The starting design, a 76-residue minibinder, lay with its strands and loops against a lysine-rich face of the target, an archaeal protein containing a phosphotyrosine protein phosphatase I domain.

Target sequence: MNVLFICNQNKNRSKLAEHLFQDKFNARSAGLYNGKPLSKKQLSWADVVVVMDEEQRNEVEKRFPQLSVQKRILSFDIPDVYNYDNPQLKACLELKAKKFACYLS

Starting binder sequence: GKITYTNIEYEKDDDEYYIMSSEKKRSYGPQKEISKKQYNKLLKLAKKEGIVYEVEEDGDKYINFEVPSKKYKKVQ

Structure prediction before any mutation:
Amino acid sequence: MNVLFICNQNKNRSKLAEHLFQDKFNARSAGLYNGKPLSKKQLSWADVVVVMDEEQRNEVEKRFPQLSVQKRILSFDIPDVYNYDNPQLKACLELKAKKFACYLS
Amino acid sequence: GKITYTNIEYEKDDDEYYIMSSEKKRSYGPQKEISKKQYNKLLKLAKKEGIVYEVEEDGDKYINFEVPSKKYKKVQ
């Protein structure tokens, strides 16, 4: 299963998710507002897309309205308040992955 | 005057060119496919106005630039 984790900068939330879940599924990550924004190629590769809030879901759908209709998009609802190394970010990601386990495994 | 925030992209695998643009800094409009000719015109404009950020990964290219909207419309 190909899972694409998305956040704004692809430095903390989505990047850590990619690292944490490497052994459970085919995990990749992308950003929306960095120098290499989410591409059509990355979105096409994904079976499931995970955003970190509803604003990010809306932005994906706005940029790729036709392709987004074909994708299952989940929102983990994890705020942009954690550094990559913060144990609370890891705990939040693991909790949300369990909550959505039926879509991610 | 108004500024257009622009990302142009080259996808090597499919030899395809794309643009996203908006007059809002943190929100692009829909991605659209463009011709190589249009891409090269926009690239020339980006080099004149100043490239804000440029990335190349596995032959794929991403160029971000800001341009006065009047100049952007002339290239359309």

The binder's Asp13 and Asp60 formed salt bridges with target Lys41, and its Glu57 formed one with target Lys36. Its Tyr18 rested against target Lys40, while its third and fourth strands covered target Gly35 and Lys36. A binder loop running through Arg26, Ser27, Tyr28 and Gln31 hydrogen-bonded to target Tyr33, Glu59, Lys62 and Arg63.

All structures and outcomes here came from computation, with no affinity ever measured. Each variant was built on, and compared with, the best design up to that point, called the reference.

## Variant 1: Asn7 and Met20

The binder's Asn7, which grazed target Pro37 from the first strand, was mutated to Leu, and Met20, which lay against target Arg63 from the second, to Val. The variant ranked lower, and no reliable binding arrangement emerged. Valine may have been too short to reach the arginine, but either mutation could have been responsible.

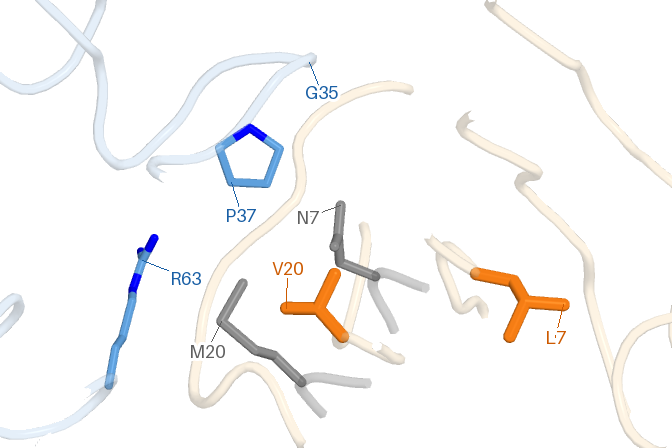
Met20 to Val and Asn7 to Leu near target Gly35, Pro37 and Arg63, with old side chains gray, new ones orange and target residues blue. In every panel, a dashed line is a polar contact in that particular model; a bond that most other predictions lack is treated as absent in the text.

## Variant 2: Val55 and Asp60

Val55, covering target Gly35 and Lys36, became Lys, while Asp60, paired with target Lys41, became Asn. Predicted binding was weaker, and the binder's placement was uncertain. Both mutations made the binder more positive opposite lysines, a plausible source of the penalty.

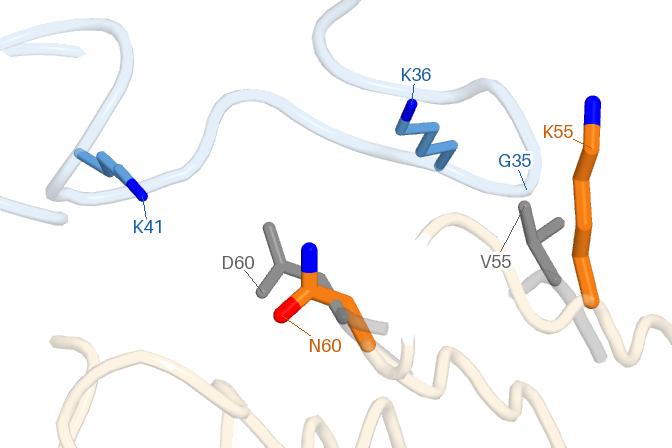
Val55 to Lys and Asp60 to Asn, with target Gly35, Lys36 and Lys41.

## Variant 3: Asp13 and Val55

Asp13 to Leu replaced a loop residue that bridged to target Lys41, and Val55 to Ala shortened the side chain over target Gly35 and Lys36. Together they were expected to hurt, and the complex could not be modelled with confidence. Leucine cannot form a salt bridge and alanine covers less surface, so either might have contributed.

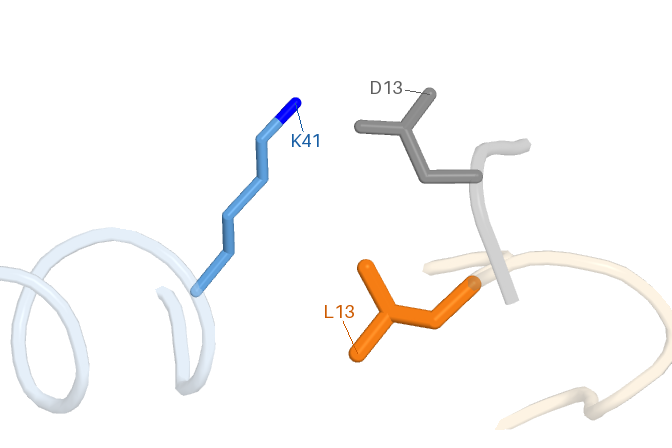
Asp13 to Leu beside target Lys41, with the variant laid onto the earlier design's pose.

## Variant 4: Glu9 and Ile51

Glu9, a first-strand residue brushing target Ser39, became Gln, and Ile51, a loop residue with no lasting target contact, became Ala. This variant ranked much higher and became the reference.

Gln9 lightly touched target Pro37, Leu38 and Ser39, while Ala51 stayed out of contact. Binder Glu11 gained a hydrogen bond to the backbone of target Lys41, and binder Pro30 and Asn64 settled against target Pro65 and Gly35, respectively. A neutral amide may have suited this uncharged stretch better than a carboxylate, although the two mutations were never separated.

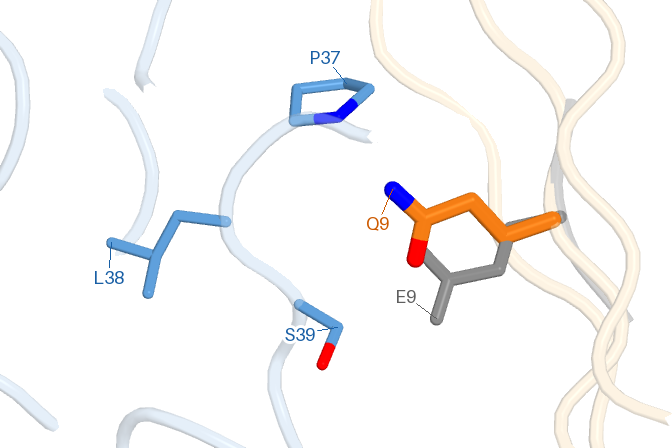
Glu9 to Gln, with target Pro37, Leu38 and Ser39.

## Variant 5: Glu54

Glu54, on the third strand and without a consistent target partner, was changed to Ile. The mutation was expected to hurt. Ile54 found no partner either, and binder Pro30 lost its contact with target Pro65. Removing negative charge near a positive surface may have mattered, but direct contacts offered little explanation.

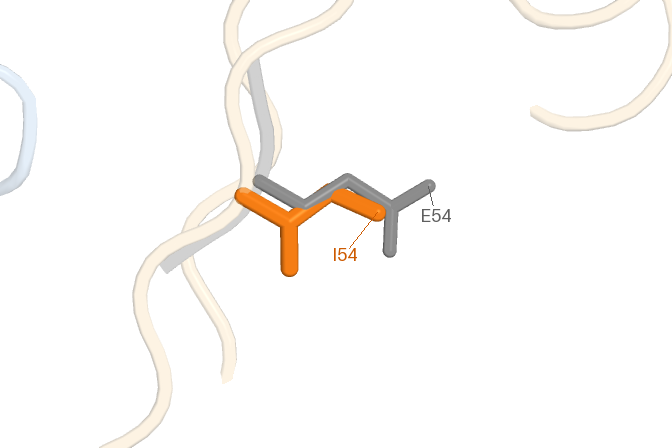
Glu54 to Ile, with no target residue near enough to be drawn.

## Variant 6: Pro30

Pro30, a loop residue resting against target Pro65, was mutated to Asp. Predicted binding was much weaker. Asp30 still touched the same proline, so the cost may have come from losing a rigid, nonpolar ring that shaped the loop. Extra negative charge was evidently not favored everywhere.

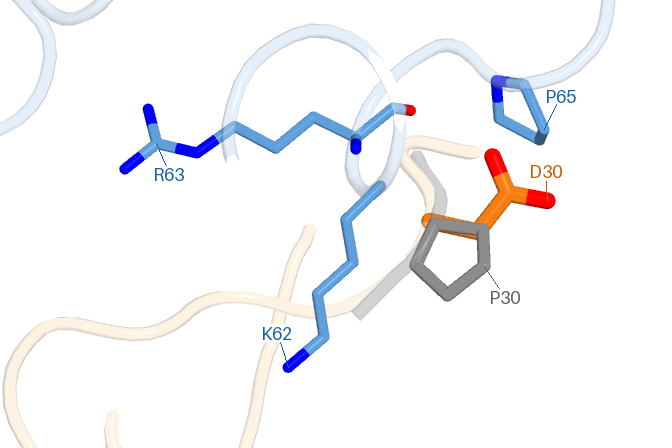
Pro30 to Asp, with target Lys62, Arg63 and Pro65.

## Variant 7: Ile19 and Gln31

Ile19, on the second strand with no regular target contact, became Val. Gln31, which lay against target Phe64 and shared a backbone-to-backbone hydrogen bond with target Arg63, became Leu. The pair was expected to help, and both were carried forward in the new reference.

Leu31 kept both interactions, and Val19 remained out of contact. A hydrophobic side chain probably suited the phenylalanine ring better than an amide, though a contribution from Val19 could not be excluded.

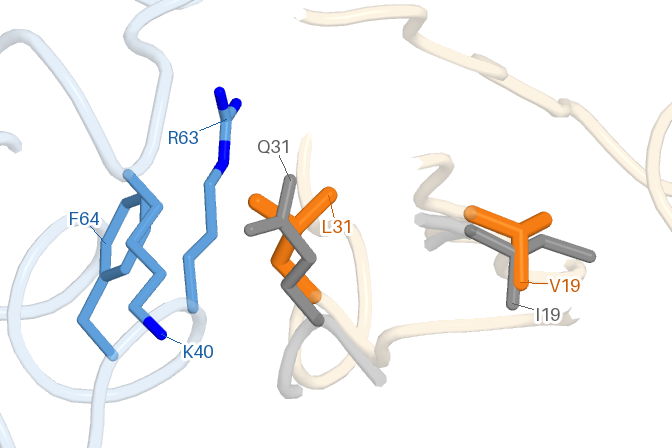
Gln31 to Leu and Ile19 to Val, with target Lys40, Arg63 and Phe64.

## Variant 8: Arg26

Arg26 leaned on target Tyr33 and hydrogen-bonded to it through the binder's backbone. With Gly in its place, the design ranked much lower.

Gly26 only skimmed the tyrosine, and the hydrogen bond was gone. Binder Asn64 also lost its close fit against target Gly35, although binder Ser27 gained a hydrogen bond to target Glu59. Glycine probably both removed contact surface and loosened the loop.

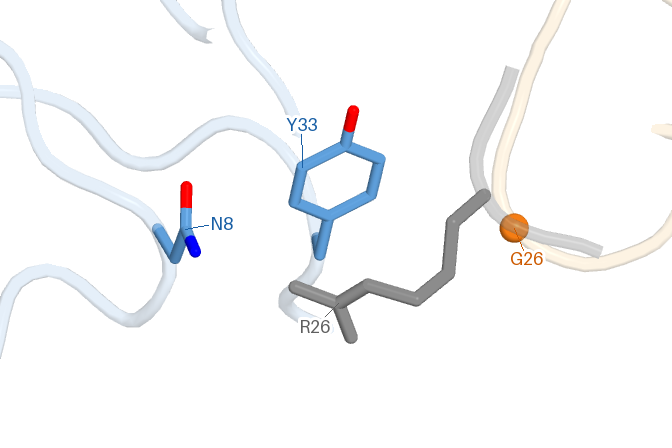
Arg26 to Gly, with target Asn8 and Tyr33.

## Variant 9: Leu31 and Glu57

Leu31, against target Phe64 and backbone-bonded to target Arg63, became Glu. Glu57, which touched target Lys36 and formed a salt bridge with it, became Ala. Predicted binding weakened sharply.

Glu31 preserved the contacts, and Ala57 still touched the lysine, but the bridge disappeared. Binder Glu11 lost its hydrogen bond to target Lys41 and binder Val55 slipped off target Lys36, while binder Ser27 gained a bond to target Glu59. Charge beside an aromatic ring and the missing ion pair were both plausible causes.

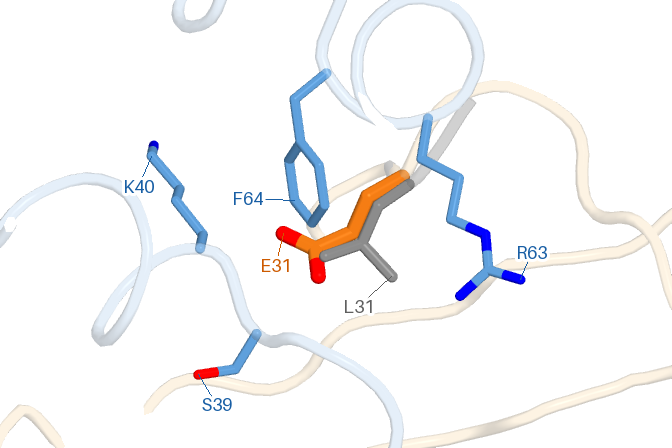
Leu31 to Glu, with target Ser39, Lys40, Arg63 and Phe64.

## Variant 10: Glu54

Glu54, still without a stable target contact, was mutated to Ile on the current reference. As before, the variant ranked lower. Ile54 did not engage the target and the other contacts held, leaving longer-range electrostatics as a possible explanation.

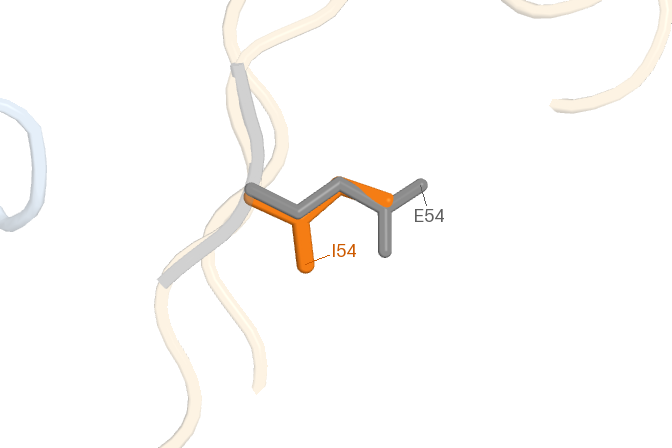
Glu54 to Ile, with no target residue close enough to appear.

## Variant 11: Arg26 and Pro30

Arg26, resting on and backbone-bonded to target Tyr33, became Tyr. Pro30, by then only brushing target Lys62, Arg63 and Pro65, became Ser. The combination was expected to hurt.

Tyr26 retained both interactions, and Ser30 added a hydrogen bond to the backbone of target Lys62. The contacts thus failed to explain the result, though losing proline's rigidity would also have fitted the earlier Asp30 variant.

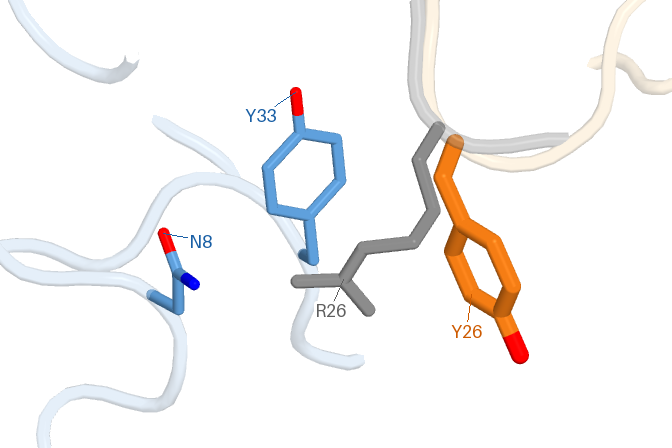
Arg26 to Tyr, with target Asn8 and Tyr33.

## Variant 12: Glu56

Glu56, a third-strand residue with no persistent target contact, was shortened to Asp. Predicted binding was stronger, making this the reference.

Asp56 merely grazed target Lys36, but its surroundings rearranged. Binder Gln9 gained hydrogen bonds to the backbone of target Pro37 and Leu38. Binder Glu54 moved against target Gly35, while binder Tyr53 and Val55 left that glycine and Val55 also left target Lys36. The benefit probably came indirectly, from reseating the strands.

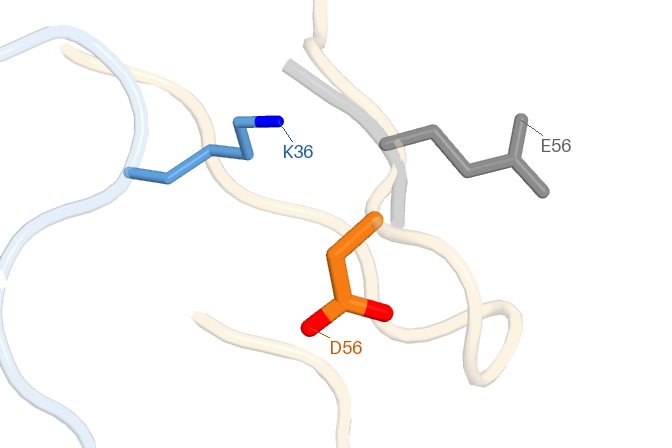
Glu56 to Asp near target Lys36, with the old binder laid onto the new pose.

## Variant 13: Asp56 and Asp58

Asp56, in glancing contact with target Lys36, was returned to Glu, and Asp58, a loop residue now salt-bridged to target Lys41, became Lys. The variant ranked far lower.

Neither new residue held a target contact. Binder Gln9 lost both hydrogen bonds, and binder Tyr53 and Val55 replaced Glu54 over target Gly35. Binder Glu57 regained its bridge to target Lys36. The reversion probably restored the older seating, and Lys58 may have added repulsion from target Lys41.

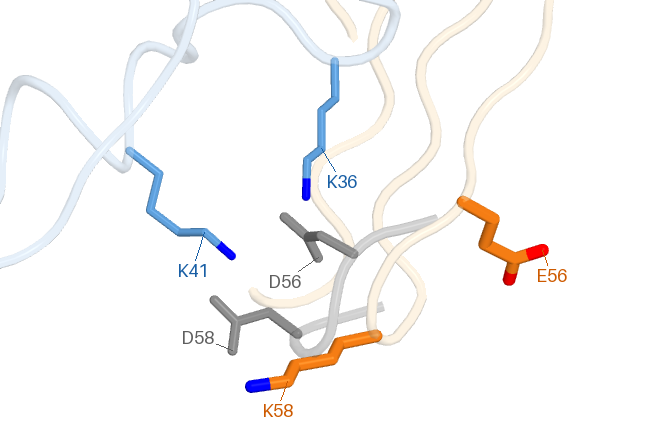
Asp58 to Lys and Asp56 to Glu, with target Lys36 and Lys41.

## Variant 14: Glu54 and Tyr62

Glu54, now lying against target Gly35 and Lys36, became Ile. Tyr62, which covered target Lys36 and Pro37 from the fourth strand, became Thr. Predicted binding was weaker.

Ile54 kept only the glycine contact, and Thr62 only the lysine. Binder Gln9 lost its bond to target Pro37, although binder Asp56 gained a salt bridge with target Lys36. Ile54 had already ranked lower alone, so the cost of removing the aromatic ring remained uncertain.

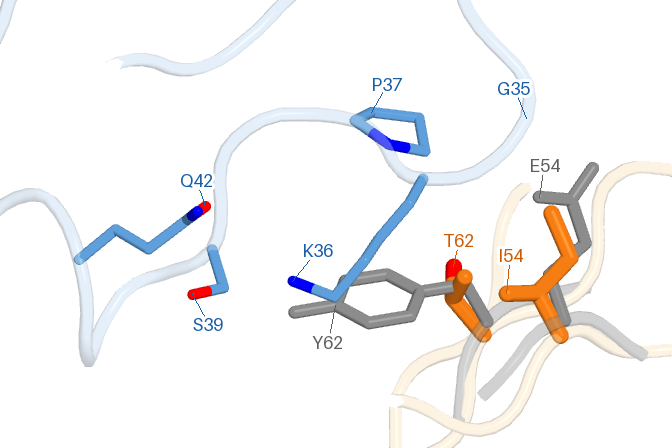
Tyr62 to Thr and Glu54 to Ile, with target Gly35, Lys36, Pro37, Ser39 and Gln42.

## Variant 15: Glu11

Glu11, on the first strand, lay against target Lys41 and hydrogen-bonded to its backbone. Mutating it to Arg was expected to hurt badly, and no dependable model of the complex resulted. Arginine probably forfeited that bond while placing a bulky positive group among the target's lysines.

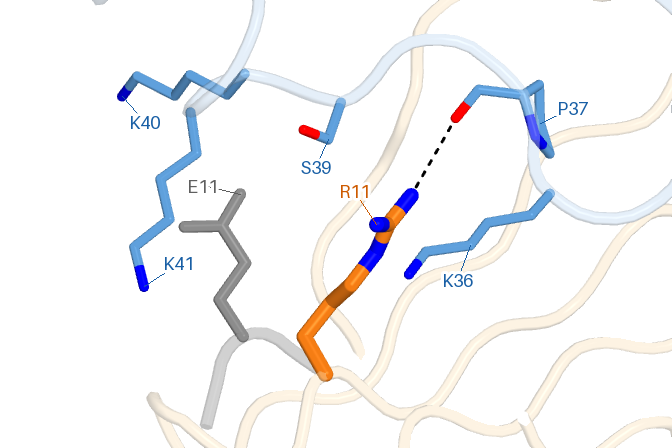
Glu11 to Arg, with target Lys36, Pro37, Ser39, Lys40 and Lys41.

## Variant 16: Asp56

Asp56, just touching target Lys36, was changed to Pro. The design ranked much lower. Pro56 made no sustained contact, and binder Gln9 lost its bonds to target Pro37 and Leu38 along with its fit against target Ser39. Proline lacks a backbone NH and may have distorted the strand, undoing the seating that aspartate allowed.

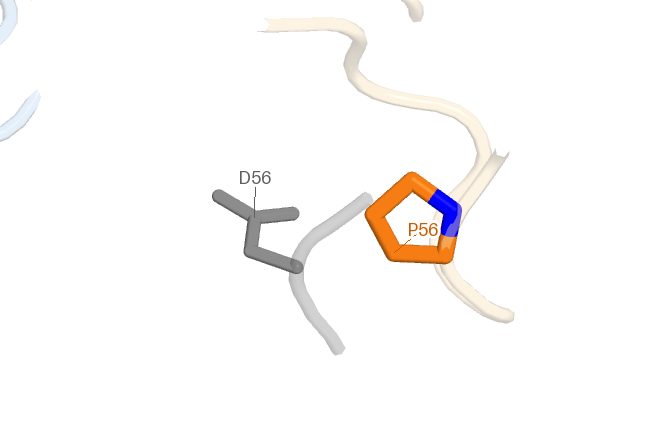
Asp56 to Pro, with the old binder laid onto the new pose and no target residue near enough to be drawn.

## The final design

Variant 12 was the overall best, carrying Glu9 to Gln, Ile19 to Val, Gln31 to Leu, Ile51 to Ala and Glu56 to Asp. It ranked far higher than the starting design, and its interface was predicted with confidence.

Final binder sequence: GKITYTNIQYEKDDDEYYVMSSEKKRSYGPLKEISKKQYNKLLKLAKKEGAVYEVDEDGDKYINFEVPSKKYKKVQ

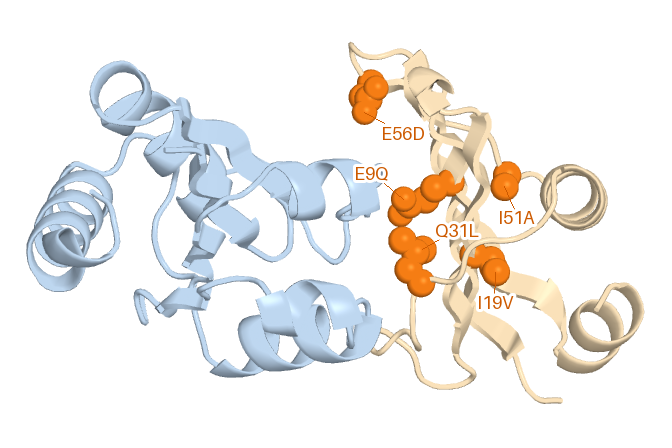
The whole final complex, with the target pale blue, the binder pale orange and side chains that differ from the start as orange spheres.

The predictions favored acidic binder residues around target Lys41: Glu11 reaching its backbone, and Asp13, Asp58 and Asp60 forming salt bridges. Of these, only Glu11 was mutated alone. Over target Gly35 to Ser39, they favored Glu54, the broad ring of Tyr62 and a neutral Gln9 bonding to the backbone, apparently helped by the short Asp56.

On the other side of the interface, the preferred binder loop kept a substantial side chain at 26 against target Tyr33, a rigid Pro30 beside target Pro65 and a hydrophobic Leu31 against target Phe64. Its Ser27 and Tyr28 supplied hydrogen bonds, with the long Met20 nearby spanning target Pro37 and Arg63.

The predictions argued against positive charge facing the target's lysines, removing the acids near them, placing acids at binder positions 30 or 31, and introducing glycine at 26 or proline at 56.